User: The target is a PAS domain-containing protein from Kiloniella.

Target sequence: MFDHWLSLPREGVLPLRSAFFPEKVPQILPSLIIYEMVAKDFIRFRLAGTAVRERMGFDPTGENYLNYVADERKEKASQSFFSVVQQPCGMRVVSNHGMSTGRKMFLEVFMLPLENDMSPNPIVLCQSNEIKPLGEEHFPDNARLENITIVRRDFIDIGAGVSDFKD

Starting minibinder: SYDGESSLEVLKDFAAMLQELMAKMREAEGKSKAERKQIIKDFLRENGFNDDEDSVDELAYFFDLN

This is the structural model for those sequences.
Amino acid sequence: MFDHWLSLPREGVLPLRSAFFPEKVPQILPSLIIYEMVAKDFIRFRLAGTAVRERMGFDPTGENYLNYVADERKEKASQSFFSVVQQPCGMRVVSNHGMSTGRKMFLEVFMLPLENDMSPNPIVLCQSNEIKPLGEEHFPDNARLENITIVRRDFIDIGAGVSDFKD
Amino acid sequence: SYDGESSLEVLKDFAAMLQELMAKMREAEGKSKAERKQIIKDFLRENGFNDDEDSVDELAYFFDLN
Repeated sequence: MFDHWLSLPREGVLPLRSAFFPEKVPQILPSLIIYEMVAKDFIRFRLAGTAVRERMGFDPTGENYLNYVADERKEKASQSFFSVVQQPCGMRVVSNHGMSTGRKMFLEVFMLPLENDMSPNPIVLCQSNEIKPLGEEHFPDNARLENITIVRRDFIDIGAGVSDFKD
Repeated sequence: SYDGESSLEVLKDFAAMLQELMAKMREAEGKSKAERKQIIKDFLRENGFNDDEDSVDELAYFFDLN
């Protein structure tokens, strides 16, 4: 549980290991994304796991996440990421990824704030998973990610309340 | 068998693990890049992760070691 989550006073911040899912923790790396909050208009991919890169069709490391968001939605997208690090709180995002081949994918992304010991820029730690229709398998099609459309956002209280952000 | 609630709990555990690794890497700032990559590898193994080169390289990008 969130008794002493990372957003609380930082002493003793090593949270509990999940005794219920020990075999699942090592599997998170392929689905991992780490964002660095460089500026309001620059949310940098610092790490994208192999499953993320395969789904996107390229390695986005160094790229700006906002490049894939429609111009009129960039400010709201940025505000939602900054709410994660500023409240602080978690966030669950369901998004639609539009691919170069016309294929659409639904993603569920969980986001948590992380203190950055390496720079003053805050970090957002994410796990990104595809929500597939029942029974559907996707074969590689060399598609590349072209756009991200946010379907819904849900903020997650991790000990400091949730953002009053409005979509 | 995707379970969103268990995914959040796994991510919390990983966040704690990553915070610990960041502290170790800061303490190792004076060591070579190869030595720091070994720290990542040892940390992954000690915490039950696959410590193959792909897993190490993913975290190495985060620490600017590649």

Expert: All structures and effects described here come from computational prediction, and none has been measured.

User: The first design changes binder leucine 59 to arginine. Leu59, in the third helix, only grazes target Leu47. Say whether this raises predicted binding.

Expert: It doesn't; predicted binding falls sharply, so the starting design remains the reference. Arg59 lies against target Leu29, but the binder shifts, and its Phe62 loses target Met118 and Ile123. A long, charged side chain probably fits poorly in these hydrophobic surroundings.

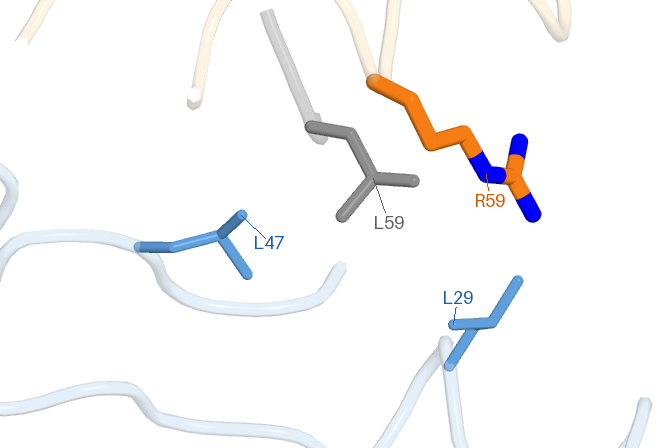
Leucine 59 to arginine near target Leu29 and Leu47, with the old side chain gray, the new one orange and target residues blue. Here and below, any dashes link polar atoms that lie close in one sampled model; some don't hold up in repeat predictions, and the text doesn't count them.

User: Binder Phe62, in the same helix, packs against target Ile34, Met118 and Ile123, and its backbone hydrogen-bonds to Arg46. Should phenylalanine 62 to tyrosine be avoided?

Expert: Yes, predicted binding drops. Tyr62 keeps Ile34 and the backbone bond and leans on Arg46, but gives up Met118 and Ile123. Binder Asp64 also loses its salt bridge to Arg46. The added hydroxyl seems ill suited to this greasy patch.

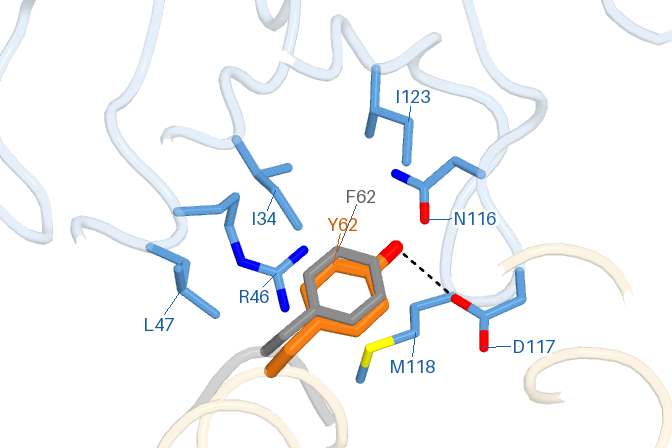
Phenylalanine 62 to tyrosine, with target residues including Ile34, Arg46, Met118 and Ile123.

User: Ser1, at the binder's N-terminus, has no lasting contact with the target. Would serine 1 to asparagine disrupt binding?

Expert: No, modelled binding looks undisturbed. Asn1 also stays clear of the target, and a few contacts gained elsewhere bring no evident benefit. One small polar residue is probably as good as another here. The substitution is not kept.

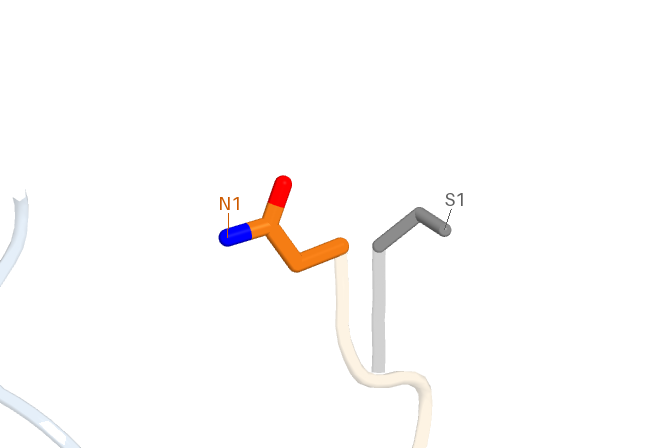
Serine 1 to asparagine, with no target residue near enough to draw.

User: Binder Leu11, in the first helix, nestles among target Ile28, Phe110, Leu112, Leu125, Cys126 and Gln127. Is the leucine 11 to asparagine variant predicted to bind more strongly?

Expert: No, it is predicted to bind far more weakly. Asn11 finds no stable contact, and the binder adopts a different pose. Leucine likely anchors the helix on this largely nonpolar face of the target's sheet, where an amide would shed water for little in return.

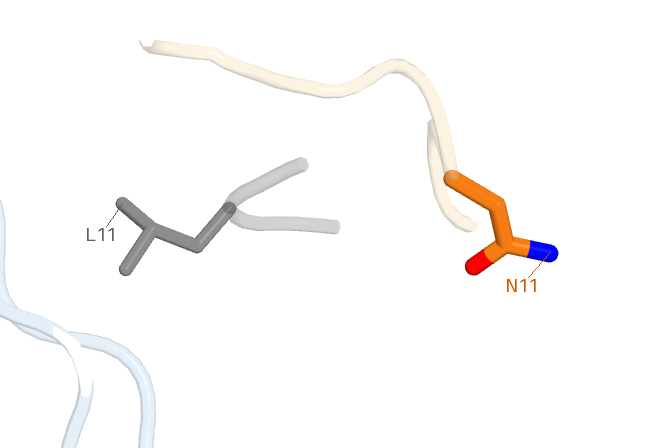
Leucine 11 to asparagine, with the old binder overlaid on the new pose and no target residue close enough to show.

User: One helical turn along, binder Phe14 rests on target Ile28, Leu29, Leu32 and Leu125. Verdict on phenylalanine 14 to valine?

Expert: Detrimental, by the prediction. Val14 still touches Ile28 and Leu125 but no longer reaches Leu29 or Leu32. Being hydrophobic is apparently not enough: valine leaves space that the ring filled, and its branched shape is also less favorable in a helix.

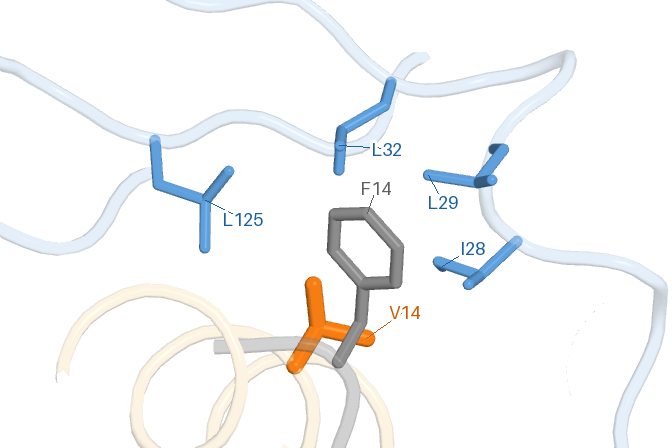
Phenylalanine 14 to valine among target Ile28, Leu29, Leu32 and Leu125.

User: Back at binder Leu59, with its faint touch on target Leu47, how does leucine 59 to tyrosine look for binding?

Expert: Poor; computed binding deteriorates greatly. Tyr59 just brushes target Leu29, and the contacts do little to explain the loss. Since arginine and tyrosine are both larger and more polar, leucine may matter by fitting a tight space that holds the binder's helices in position.

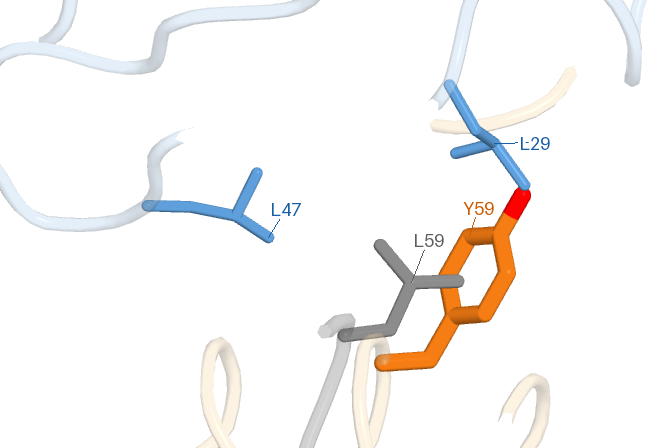
Leucine 59 to tyrosine beside target Leu29 and Leu47.

User: Binder Lys12, in the first helix, lies against target Leu112. Say whether lysine 12 to valine raises binding.

Expert: It doesn't; it lowers predicted binding a great deal. Val12 has no steady partner and the pose moves, separating binder Leu8 from target Ile156 and binder Gln19 from target Leu114. Lysine's long hydrocarbon stem can cover a leucine while its charge stays in water, and valine is probably too short to do that job.

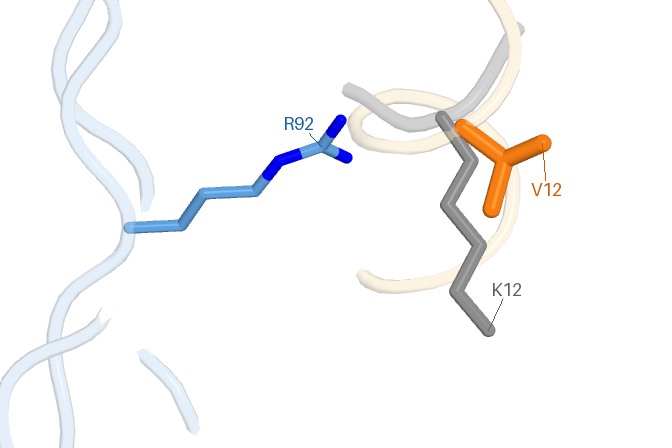
Lysine 12 to valine near target Arg92, with the old binder superimposed on the new pose.

User: Binder Ser7, early in that helix, touches target Phe110. Should serine 7 to lysine be avoided?

Expert: Not necessarily; it is predicted to be neutral. Lys7 keeps Phe110 and adds target Gln127, while binder Tyr2 loses its hold on target Glu108 and Asn129. The gains and losses may cancel, and the reference stays as it is.

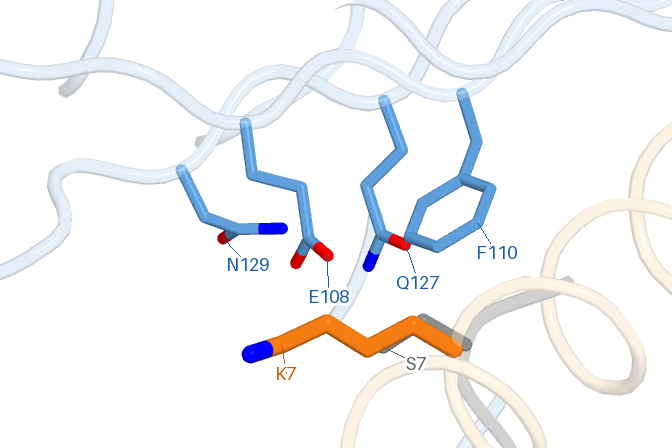
Serine 7 to lysine, with target Glu108, Phe110, Gln127 and Asn129.

User: Binder Asn47, in the second helix, packs against target Arg17 and hydrogen-bonds to it. Would asparagine 47 to tyrosine disrupt binding?

Expert: No, it enhances predicted binding, and this design becomes the reference. Tyr47 itself makes no steady target contact, so the benefit has no direct explanation. Elsewhere, the backbone of binder Ala23 gains a hydrogen bond to target Asp117, and binder Phe49 trades target Leu29 for Ile28. The binder may simply settle a little differently.

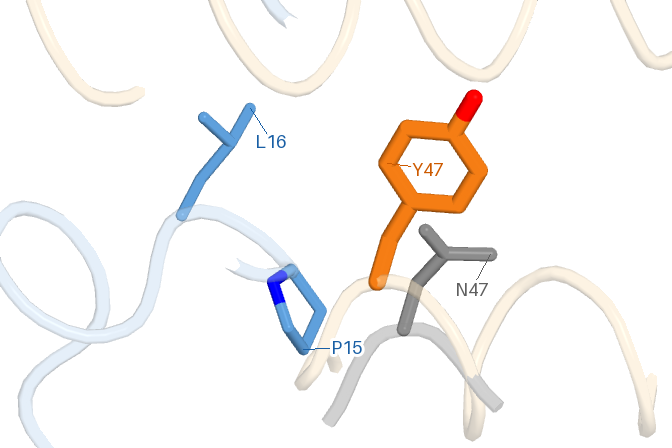
Asparagine 47 to tyrosine near target Pro15 and Leu16, with the old binder laid over the new pose.

User: In this reference, binder Ser6 in the first helix touches and hydrogen-bonds to target Lys24. Is the serine 6 to glutamine variant predicted to bind more strongly?

Expert: No, it appears comparable in the prediction, so Ser6 stays. Gln6 still lies against Lys24 but lacks the hydrogen bond. That bond is probably worth little, as is common where water can substitute for either partner.

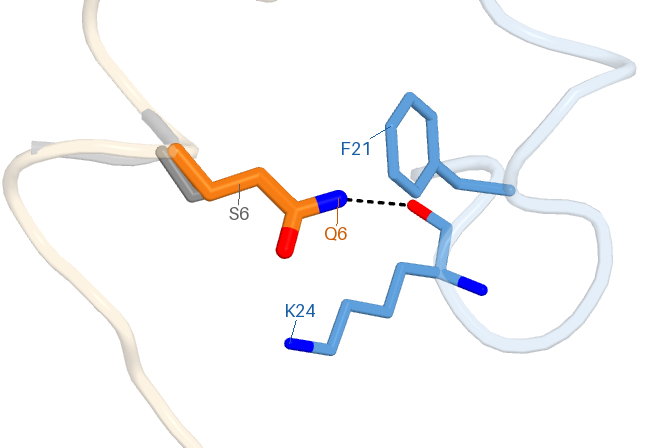
Serine 6 to glutamine beside target Phe21 and Lys24.

User: Binder Leu8, also in the first helix, packs against target Phe110 and Ile156. Verdict on leucine 8 to glutamine?

Expert: Strongly detrimental to predicted binding. Gln8 retains Phe110 but loses Ile156, the binder shifts, and hydrogen bonds to target Glu115 and Asp117 disappear. Leucine likely bridges these nonpolar strand residues in a way that a polar amide cannot, steadying the whole helix.

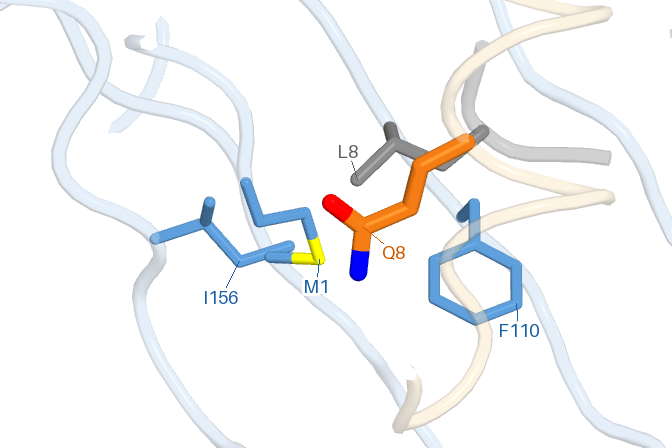
Leucine 8 to glutamine, with target Met1, Phe110 and Ile156.

User: Binder Asn50, in the loop after the second helix, lightly touches target Val25 and Leu29. How does asparagine 50 to aspartate look for binding?

Expert: Poor; modelled binding weakens. Asp50 has no persistent target contact, and binder Gln19, Met22 and Ala23 lose interactions with target Glu115 or Asp117. The shape hardly changes, so the likely cause is a negative charge beside a hydrophobic loop, though the distant losses are hard to explain.

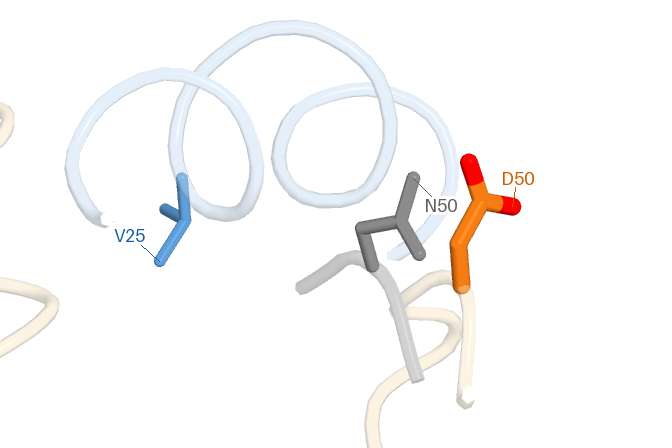
Asparagine 50 to aspartate near target Val25.

User: Binder Arg26, late in the first helix, forms a salt bridge with target Asp117. Say whether arginine 26 to lysine raises binding.

Expert: It doesn't; predicted binding is flat, and Arg26 is retained. Lys26 only skims Asp117. Either the salt bridge contributes little, or a positive charge nearby is sufficient.

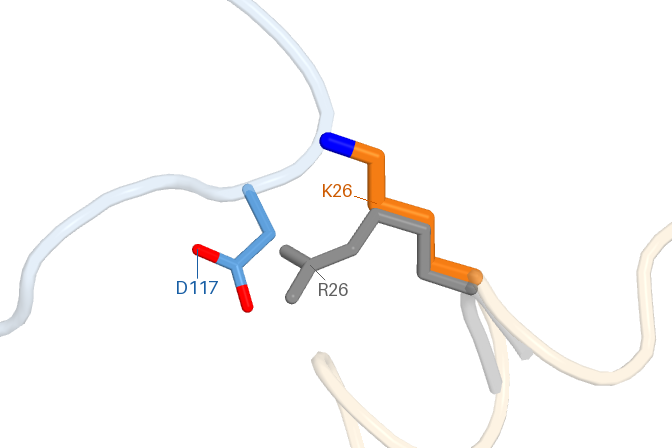
Arginine 26 to lysine beside target Asp117.

User: Consider binder Leu11 again, seated among target Ile28, Phe110, Leu112 and Leu125 through Gln127. Should leucine 11 to phenylalanine be avoided?

Expert: Yes, computed binding drops. Phe11 keeps those neighbors and adds target Met111, but binder Tyr2 comes away from target Glu108 and Asn129. The larger ring may nudge the helix out of its best seat. Together with the asparagine result, this suggests that the site selects for size as well as hydrophobicity.

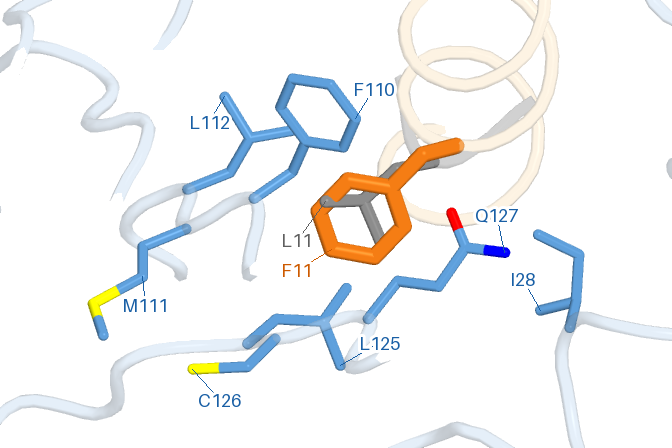
Leucine 11 to phenylalanine among target Ile28, Phe110, Met111, Leu112, Leu125, Cys126 and Gln127.

User: In the current reference, binder Asp13 in the first helix makes only glancing contact with target Arg10. Would aspartate 13 to arginine disrupt binding?

Expert: Yes, the prediction is for weaker binding. Arg13 hydrogen-bonds to the backbone of target Phe20 and packs against Phe20, Phe21, Pro22 and Val25. However, the binder's hydrogen bonds to target Glu115 and Asp117 are lost, as is its Phe49 contact with target Ile28. A positive charge may be costly on this nonpolar patch, with target Arg10 nearby.

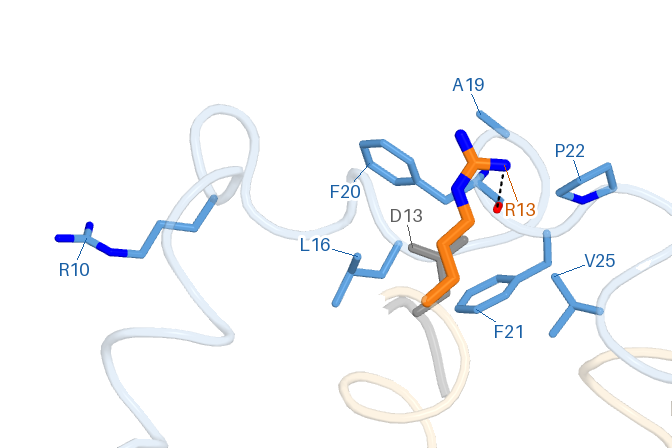
Aspartate 13 to arginine, with target residues including Arg10, Phe20, Phe21, Pro22 and Val25.

User: Starting from the same binder Asp13, barely in reach of target Arg10, is the aspartate 13 to tyrosine variant predicted to bind more strongly?

Expert: Yes, it is expected to bind more strongly, and it becomes the reference. Tyr13 packs against target Arg17, Phe20, Phe21 and Val25. Binder Val10 gains target Phe21 and Pro26, and the backbone of binder Gly48 hydrogen-bonds to target Gln27, although binder Phe14 loses target Leu29. Arginine reached much the same patch, so the advantage probably lies in covering it with an uncharged aromatic ring.

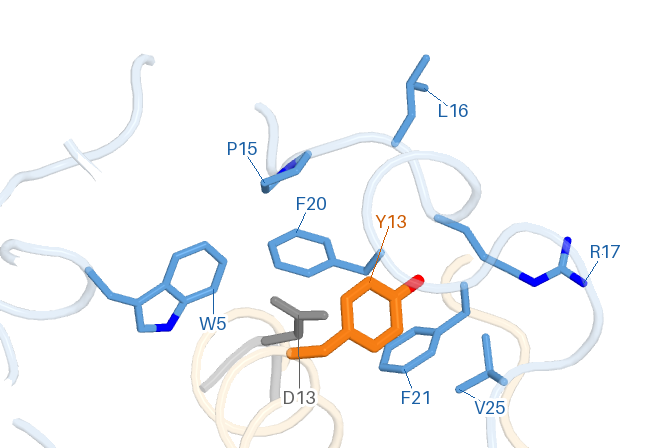
Aspartate 13 to tyrosine, with target residues including Arg17, Phe20, Phe21 and Val25.

User: Which design is best overall?

Expert: The one combining asparagine 47 to tyrosine with aspartate 13 to tyrosine. It is predicted to bind far better than the starting design, with a confidently modelled interface.

Final sequence: SYDGESSLEVLKYFAAMLQELMAKMREAEGKSKAERKQIIKDFLREYGFNDDEDSVDELAYFFDLN

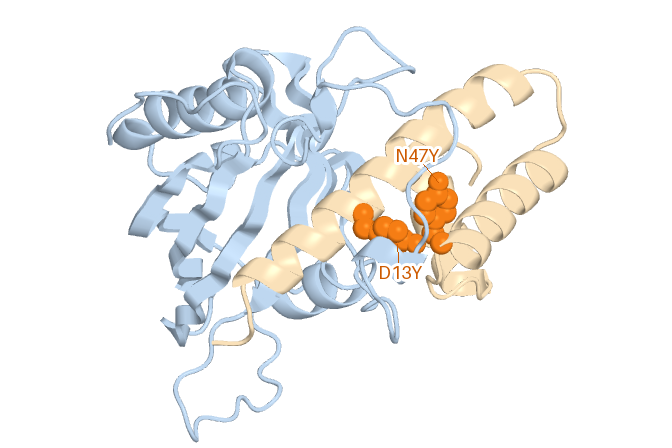
The whole final complex, with the target pale blue, the binder pale orange and the side chains that differ from the start as orange spheres.

User: What does this target want from a binder?

Expert: The predictions favor a first helix that lays closely fitted nonpolar side chains across the target's sheet and neighboring loop. On the binder, that means leucine at 8 for target Phe110 and Ile156, leucine at 11 beside Ile28 and Leu125, a long side chain like lysine at 12 over Leu112, tyrosine at 13 against Phe20 and Phe21, and phenylalanine at 14 reaching Leu32.

In the binder's third helix, they favor Phe62 against target Ile34, Met118 and Ile123, with leucine retained at 59. Tyrosine at binder position 47 helps, apparently indirectly, while positions 1, 6, 7 and 26 tolerate the polar replacements tried.

The predictions argue against polar amides at binder positions 8 and 11, shorter side chains at 12 and 14, and larger ones at 11 and 59. They also disfavor a hydroxyl on the ring at 62, arginine at 13 and aspartate at 50.